The binder covered a helical surface on a histidine kinase from Alphaproteobacteria, where a row of acidic side chains ran beside a patch of leucine, valine and phenylalanine. It was a nanobody, numbered here sequentially along its chain and not by an antibody scheme. Nothing was measured in a laboratory: every structure and every effect was a computed prediction.

Target sequence: MIDWDRVAELRDEVGAEDFREVVDLFLEEVDEVIKRMKAMSDSSSLEQDLHFLKGSSLNLGFAAFSALCRDGEKAAREGRSEVINMAKIFDSYAQSRSEFISRAVA

Starting nanobody: QVQLVESGGGMVQPGGSLRLSCAASGFPISKLSLSWVRRAPGKGPEWVSTISSATNLKRYADSVKGRFTISRDNAKNTLYLQMNSLKPEDTALYYCAALNLDTLKLHWGQGTQVTVSS

A model of the two together, with the target as the first chain:
Amino acid sequence: MIDWDRVAELRDEVGAEDFREVVDLFLEEVDEVIKRMKAMSDSSSLEQDLHFLKGSSLNLGFAAFSALCRDGEKAAREGRSEVINMAKIFDSYAQSRSEFISRAVA
Amino acid sequence: QVQLVESGGGMVQPGGSLRLSCAASGFPISKLSLSWVRRAPGKGPEWVSTISSATNLKRYADSVKGRFTISRDNAKNTLYLQMNSLKPEDTALYYCAALNLDTLKLHWGQGTQVTVSS
């Protein structure tokens, strides 16, 4: 789920001209983090990756995805990385990304 | 406040090479998503390359893969684009772009002109 009030605020803050570029660059960054997380079995950077995803995605209005990243970050920080549902996090990103593109950049 | 100044553009023959620099001040580039974007005459912006702040991975547009290399020197706070095997269609104004992923603020340089002609 997307916080569309936040999306509208961001568009106003950056200006319509720059909004498309901010979105494109943001999604490229998050896509690469997601790709790396899917390819790695090592959890050594997991807390740091989830912290990044939580903060950056919330600023773009990915509220549901950000909440899952926050919960995962907490679990990783507490040494409980094995309880993190990574598939749910990845699915939430894919759904949020698709919804965002269909409405925000159309 | 982040400021970006591009340099290293110029005129070059097809097959030649150039190295673009983007000197940043006001913020560590190690914490920014750094991109090169170009604008050819009469065209809109075209993304060229990004070096990720989060993963340090380098990405390239298909049109430049194998010919261009993005890099950065955090100690000099400078982003680079090494351009080899240049073609006339690479002619454009090349901009450095920096995105702070925590604030989503986007900063642009003034651009540096690259002209590839025989």

At the outset, CDR3 lay across the nonpolar patch around the target's Phe26, while CDR1 and CDR2 met its Glu28, Glu29 and Glu32. Each design added a mutation to the incumbent, the best design so far, and was compared with it.

Ser33 to Thr, in CDR1, left predicted binding about the same. Both side chains hydrogen-bonded to the target's Glu29 and rested against it, so the extra methyl group apparently added little. Ser33 stayed.

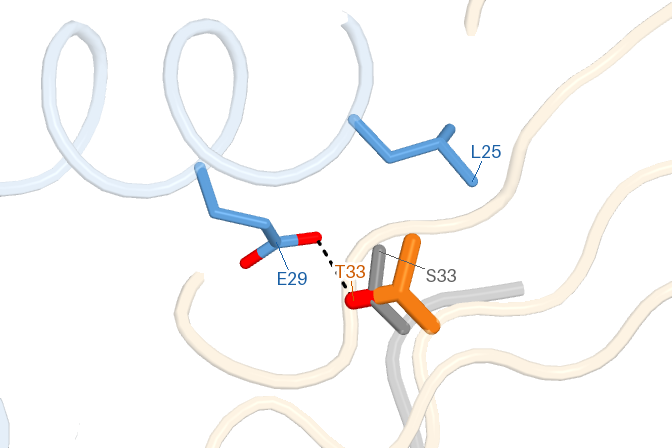
Ser33 to Thr, with the old side chain in gray, the new one in orange, and target residues Leu25 and Glu29 in blue. In every panel, a dashed line is a polar contact in that particular model; only those that persist from model to model count as bonds in the text.

Leu104 to Glu, in CDR3, was predicted to diminish binding and was dropped. The leucine had nestled among the target's Leu10, Phe26, Asn59 and Leu60. The variant could not be placed reliably, but burying a carboxylate in such a greasy pocket would probably be costly.

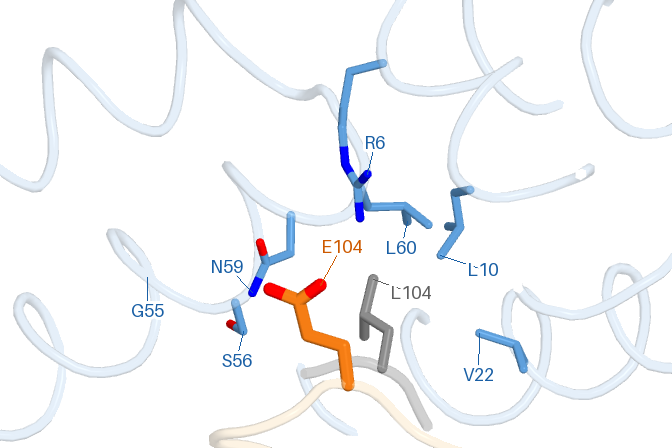
Leu104 to Glu, overlaid on the earlier pose near target residues Leu10, Asn59 and Leu60.

With Leu101 to Met, also in CDR3, predicted binding was stronger. Methionine kept the leucine's contacts with the target's Phe26, Glu29 and Phe52 and reached Ser56 as well, although the binder's Ser33 lost its packing against Glu29. A flexible, unbranched chain may have fitted better between the aromatic rings. This design became the incumbent.

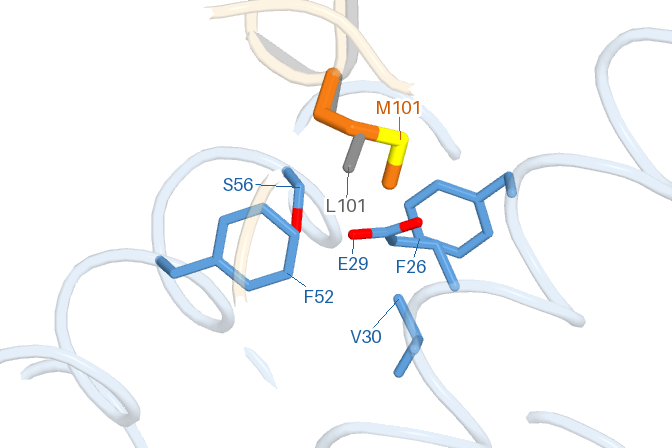
Leu101 to Met among target residues Phe26, Glu29, Phe52 and Ser56.

The design carrying Arg59 to Tyr, in CDR2, was predicted to bind worse. Arginine had lain along the target's Glu28 and Glu32, forming a salt bridge with the former. No dependable pose emerged for tyrosine, though losing a positive charge beside these acids was a plausible cause. Arg59 was retained.

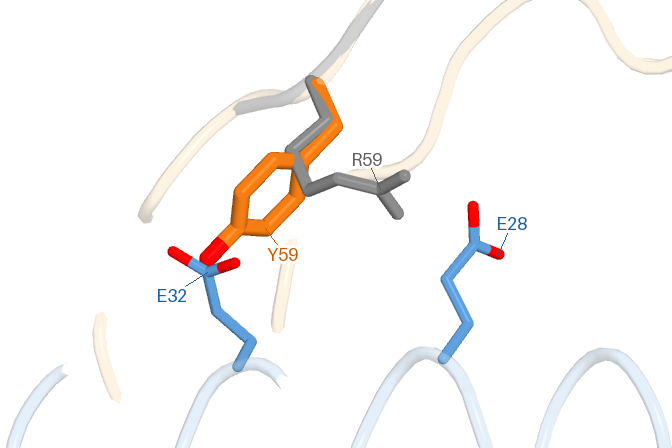
Arg59 to Tyr, overlaid on the earlier pose beside target residues Glu28 and Glu32.

Thr55 to Tyr, in CDR2, made no clear difference to predicted binding and was not kept. Tyrosine preserved contact with the target's Arg36, added Val33 and hydrogen-bonded to Asp49. Losses nearby may have offset this: the binder's Ser52 gave up its bond to target Glu29, and its Ala54 parted from target Phe52.

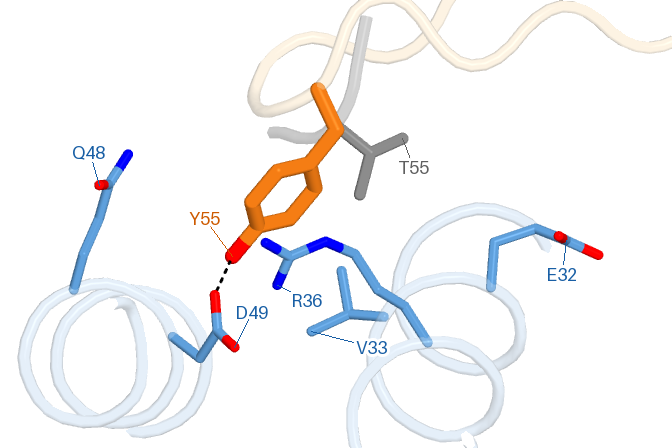
Thr55 to Tyr near target residues Val33, Arg36 and Asp49.

After Leu104 to His, predicted binding was weaker, and the incumbent stood. The histidine's placement was uncertain. Its polar, rigid ring was presumably a poor substitute for leucine against the target's Leu10, Phe26 and Leu60.

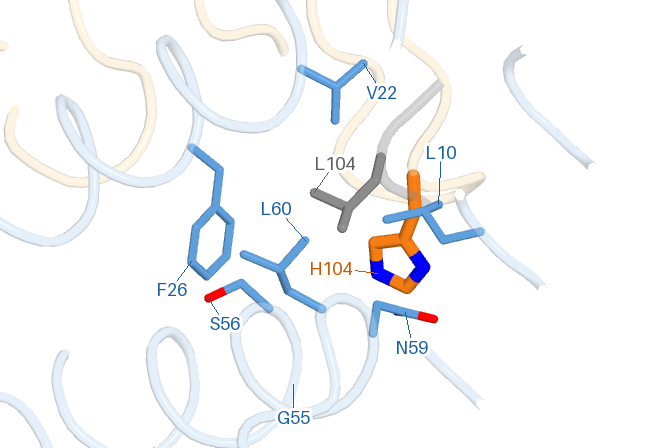
Leu104 to His, overlaid on the earlier pose among target residues Leu10, Phe26, Asn59 and Leu60.

Leu57 to Ile, in CDR2, had a neutral effect on predicted binding. Leucine had only grazed the target's Glu32, whereas isoleucine pressed against it. Closer contact between a hydrocarbon and a charged residue seemed to be worth little, and Leu57 remained.

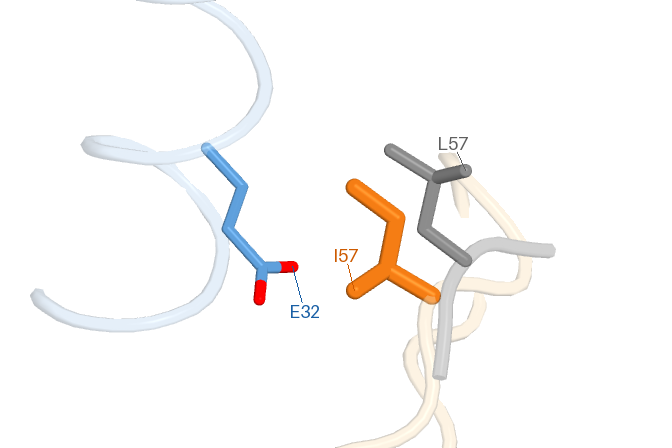
Leu57 to Ile beside target residue Glu32.

Thr103 to Ser, in CDR3, gave a design predicted to bind about as well as the incumbent. Either residue merely brushed the target's Asn59, so removing the methyl group probably sacrificed little. The mutation was not carried forward.

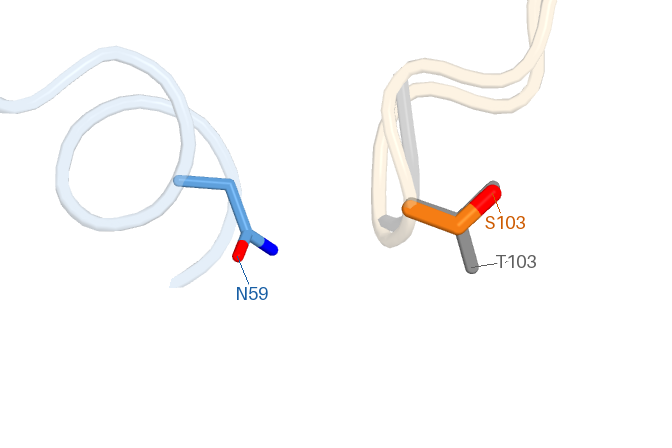
Thr103 to Ser beside target residue Asn59.

Leu104 to Gln was predicted to diminish binding sharply. Without a trustworthy pose, the new contacts were unknown. Glutamine carries no charge, so the likely fault it shared with glutamate and histidine was polarity, in a pocket where leucine had met mostly nonpolar target side chains. Leucine stayed.

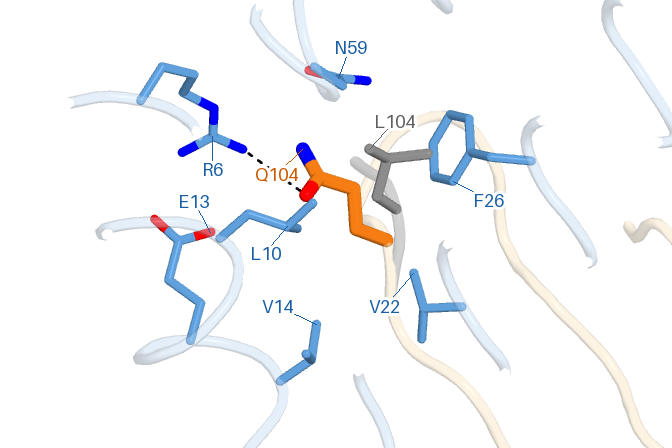
Leu104 to Gln with target residues Leu10, Val22, Phe26 and Asn59.

Asp102 to Tyr, in CDR3, was predicted to boost binding greatly. Aspartate had offered only a backbone hydrogen bond to the target's Asn59. Tyrosine kept that bond and laid its side chain against Phe52 and Gly55. A glycine leaves a flat opening on a helix, and covering it with a ring next to another aromatic residue probably explained the gain. CDR2 also adjusted: Ser52 switched its hydrogen bond from target Glu29 to Glu32, Ser52 and Ala54 settled against Glu29, and Thr55 left target Arg36. The new incumbent carried Met101 and Tyr102.

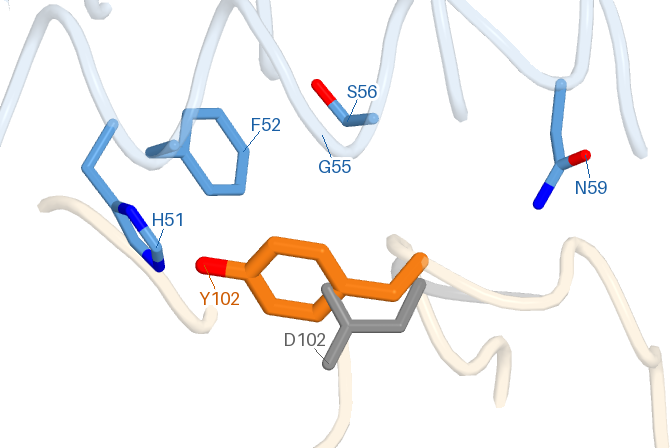
Asp102 to Tyr near target residues His51, Phe52, Gly55 and Asn59.

With Leu57 to His, the nanobody was predicted to bind worse, so leucine was kept. Both residues leaned on the target's Glu32, and the only contact lost was between the binder's Ala54 and target Glu29. The contacts did not clearly explain the decline.

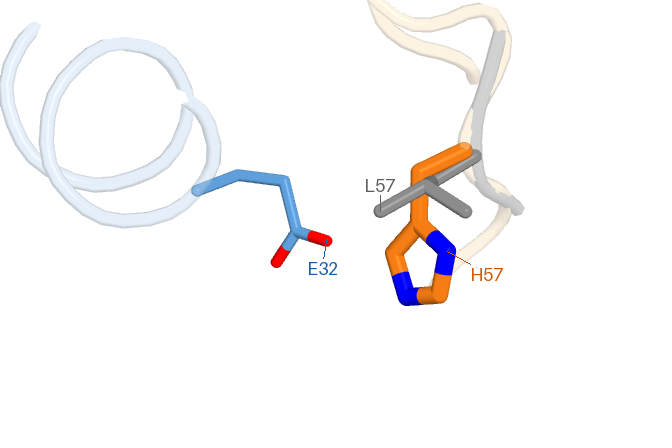
Leu57 to His beside target residue Glu32.

Ser33 to Lys left predicted binding essentially level and was not adopted. In place of serine's hydrogen bond to the target's Glu29, lysine formed salt bridges with Glu28 and Glu29 and lay against Leu25. The charge suited this acidic stretch, but any benefit may have been cancelled as the binder's Leu104 lost contact with target Phe26, and its Trp108 with target Glu21.

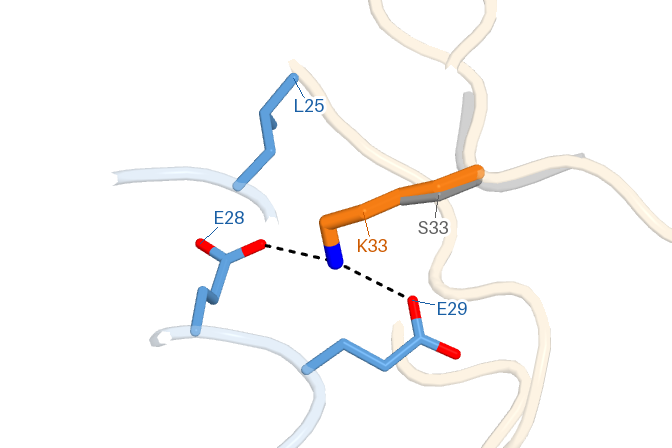
Ser33 to Lys near target residues Leu25, Glu28 and Glu29.

Met101 to Phe made predicted binding far weaker. The ring still touched the target's Phe26, Glu29 and Phe52, though no longer Ser56. Around it, the binder's Ser33 lost its hydrogen bond to target Glu29, and its Ser52 switched from Glu32 back to Glu29. A bulky, rigid ring may have crowded a site that accommodated aliphatic chains. Met101 stayed.

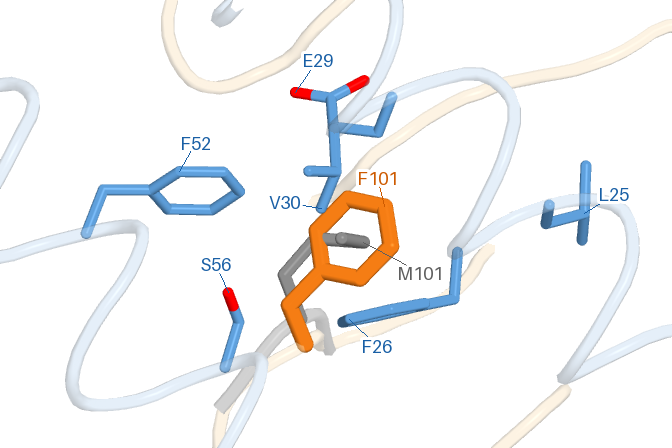
Met101 to Phe among target residues Phe26, Glu29, Phe52 and Ser56.

For Ser53 to Asp, in CDR2, predicted binding hardly moved. Serine had hydrogen-bonded to the target's Glu29 through both backbone and side chain, while aspartate, perhaps repelled, scarcely reached it. Neighbouring CDR2 bonds were lost too, but new contacts, including framework Pro45 and Trp47 against target Glu21 and Glu28 respectively, may have compensated. The incumbent was unchanged.

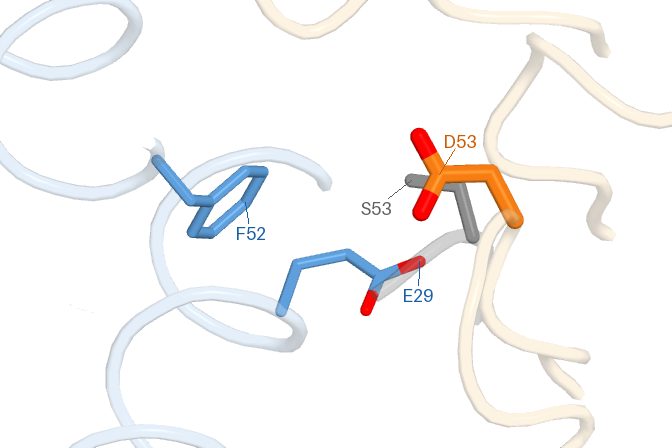
Ser53 to Asp near target residues Glu29 and Phe52.

Ala54 to Asn, in CDR2, was predicted to diminish binding and was set aside. Asparagine kept the backbone bond to the target's Glu29 and the contact with Phe52, but no longer packed against Glu29. The binder's Thr55 also came away from target Glu32 and Val33, suggesting that the larger, polar residue had displaced the loop.

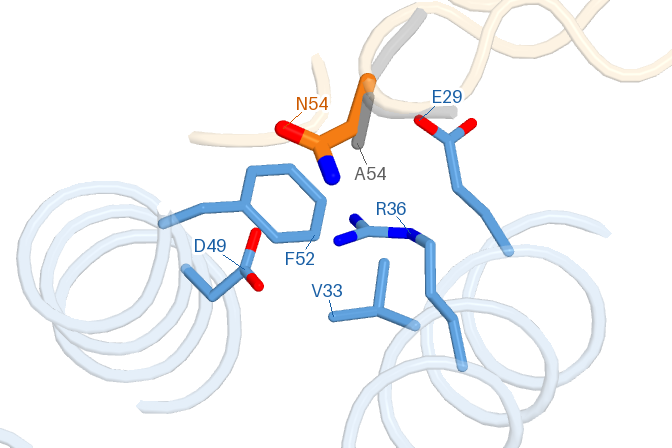
Ala54 to Asn near target residues Glu29, Val33 and Phe52.

The design with Tyr102 to Val was predicted to bind far worse. The backbone bond to the target's Asn59 survived, but contact with Phe52 and Gly55 disappeared. Valine, like aspartate, seemed too short, which implied that tyrosine's advantage came from its reach and ring more than from removing a charge. Tyr102 was retained.

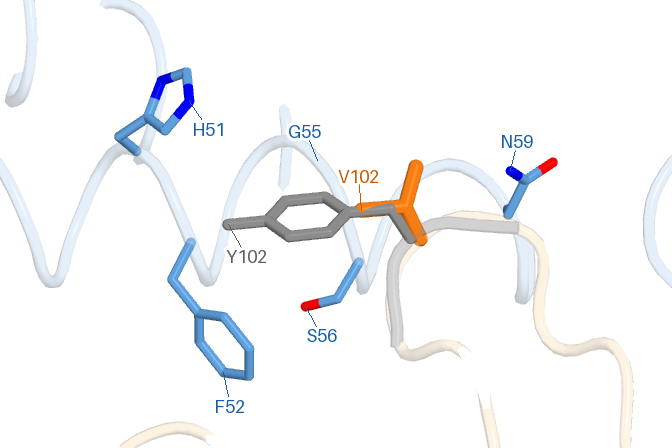
Tyr102 to Val near target residues Phe52, Gly55 and Asn59.

Ser53 to Tyr gave stronger predicted binding. Tyrosine held the backbone bond to the target's Glu29 and traded serine's side-chain bond for packing against Phe52. Further aromatic cover of that residue apparently outweighed both the lost bond and a lost contact between the binder's Met101 and target Ser56. This design took over as the incumbent.

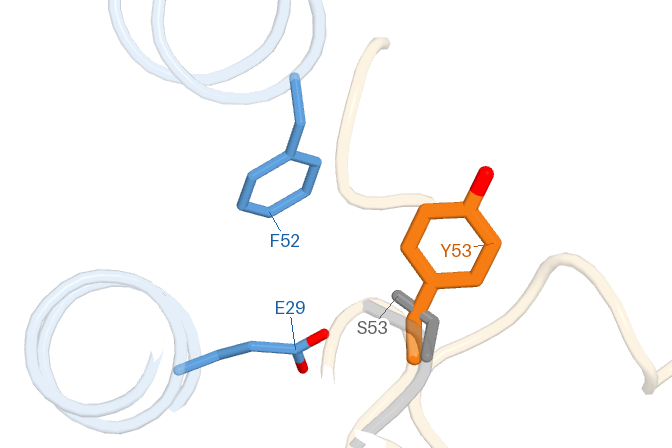
Ser53 to Tyr near target residues Glu29 and Phe52.

Ser52 to His, in CDR2, brought no appreciable change in predicted binding and was not kept. Serine had touched the target's Glu29 and hydrogen-bonded to Glu32, whereas histidine bonded to Glu28 and lay against Glu28, Glu29 and Glu32. The binder's Thr55 gained contact with target Arg36 but lost its bond to Glu32, so the exchanges seemed to balance.

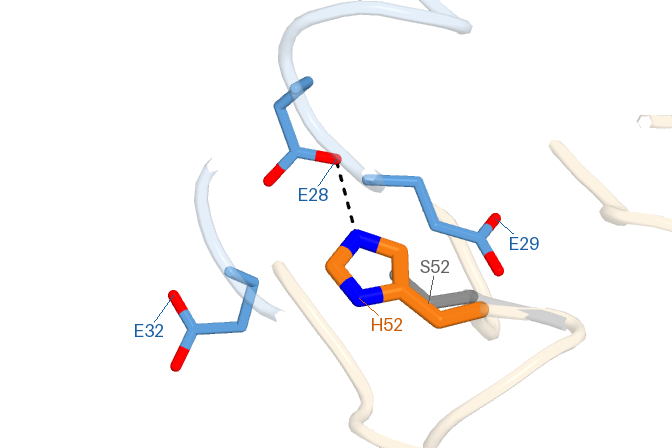
Ser52 to His beside target residues Glu28, Glu29 and Glu32.

The best design overall combined Leu101 to Met, Asp102 to Tyr and Ser53 to Tyr, and it was predicted to bind far better than the starting nanobody, with a confidently modelled interface.

Final nanobody: QVQLVESGGGMVQPGGSLRLSCAASGFPISKLSLSWVRRAPGKGPEWVSTISYATNLKRYADSVKGRFTISRDNAKNTLYLQMNSLKPEDTALYYCAALNMYTLKLHWGQGTQVTVSS

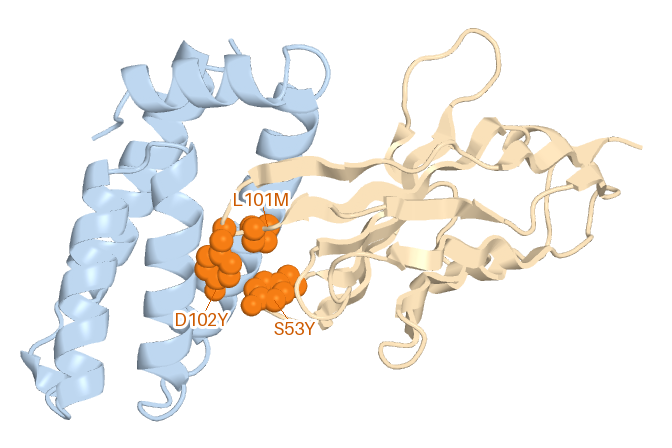
The whole final complex, with the target in pale blue, the binder in pale orange and the side chains that differ from the start as orange spheres.

Against this target, the predictions favored nonpolar and aromatic cover of the patch around its Phe26 and Phe52. On the binder, that meant leucine at 104 for the pocket lined by target Leu10 and Leu60, flexible methionine at 101, and tyrosines at 102 and 53 against target Phe52, the former also covering Gly55. The binder's Leu99, Leu106 and Trp108 extended the interface toward target Asp18 but were never varied. Along the acidic row, the favored binder residues were a positively charged arginine at 59 and a small alanine at 54.

The predictions argued against polar residues at binder position 104, phenylalanine at 101, short side chains at 102, tyrosine at 59, asparagine at 54 and histidine at 57. Positions 33, 52, 55 and 103 tolerated the substitutions tried, and new hydrogen bonds or salt bridges brought no predicted gain at 33, 52 or 55, where they came with losses elsewhere.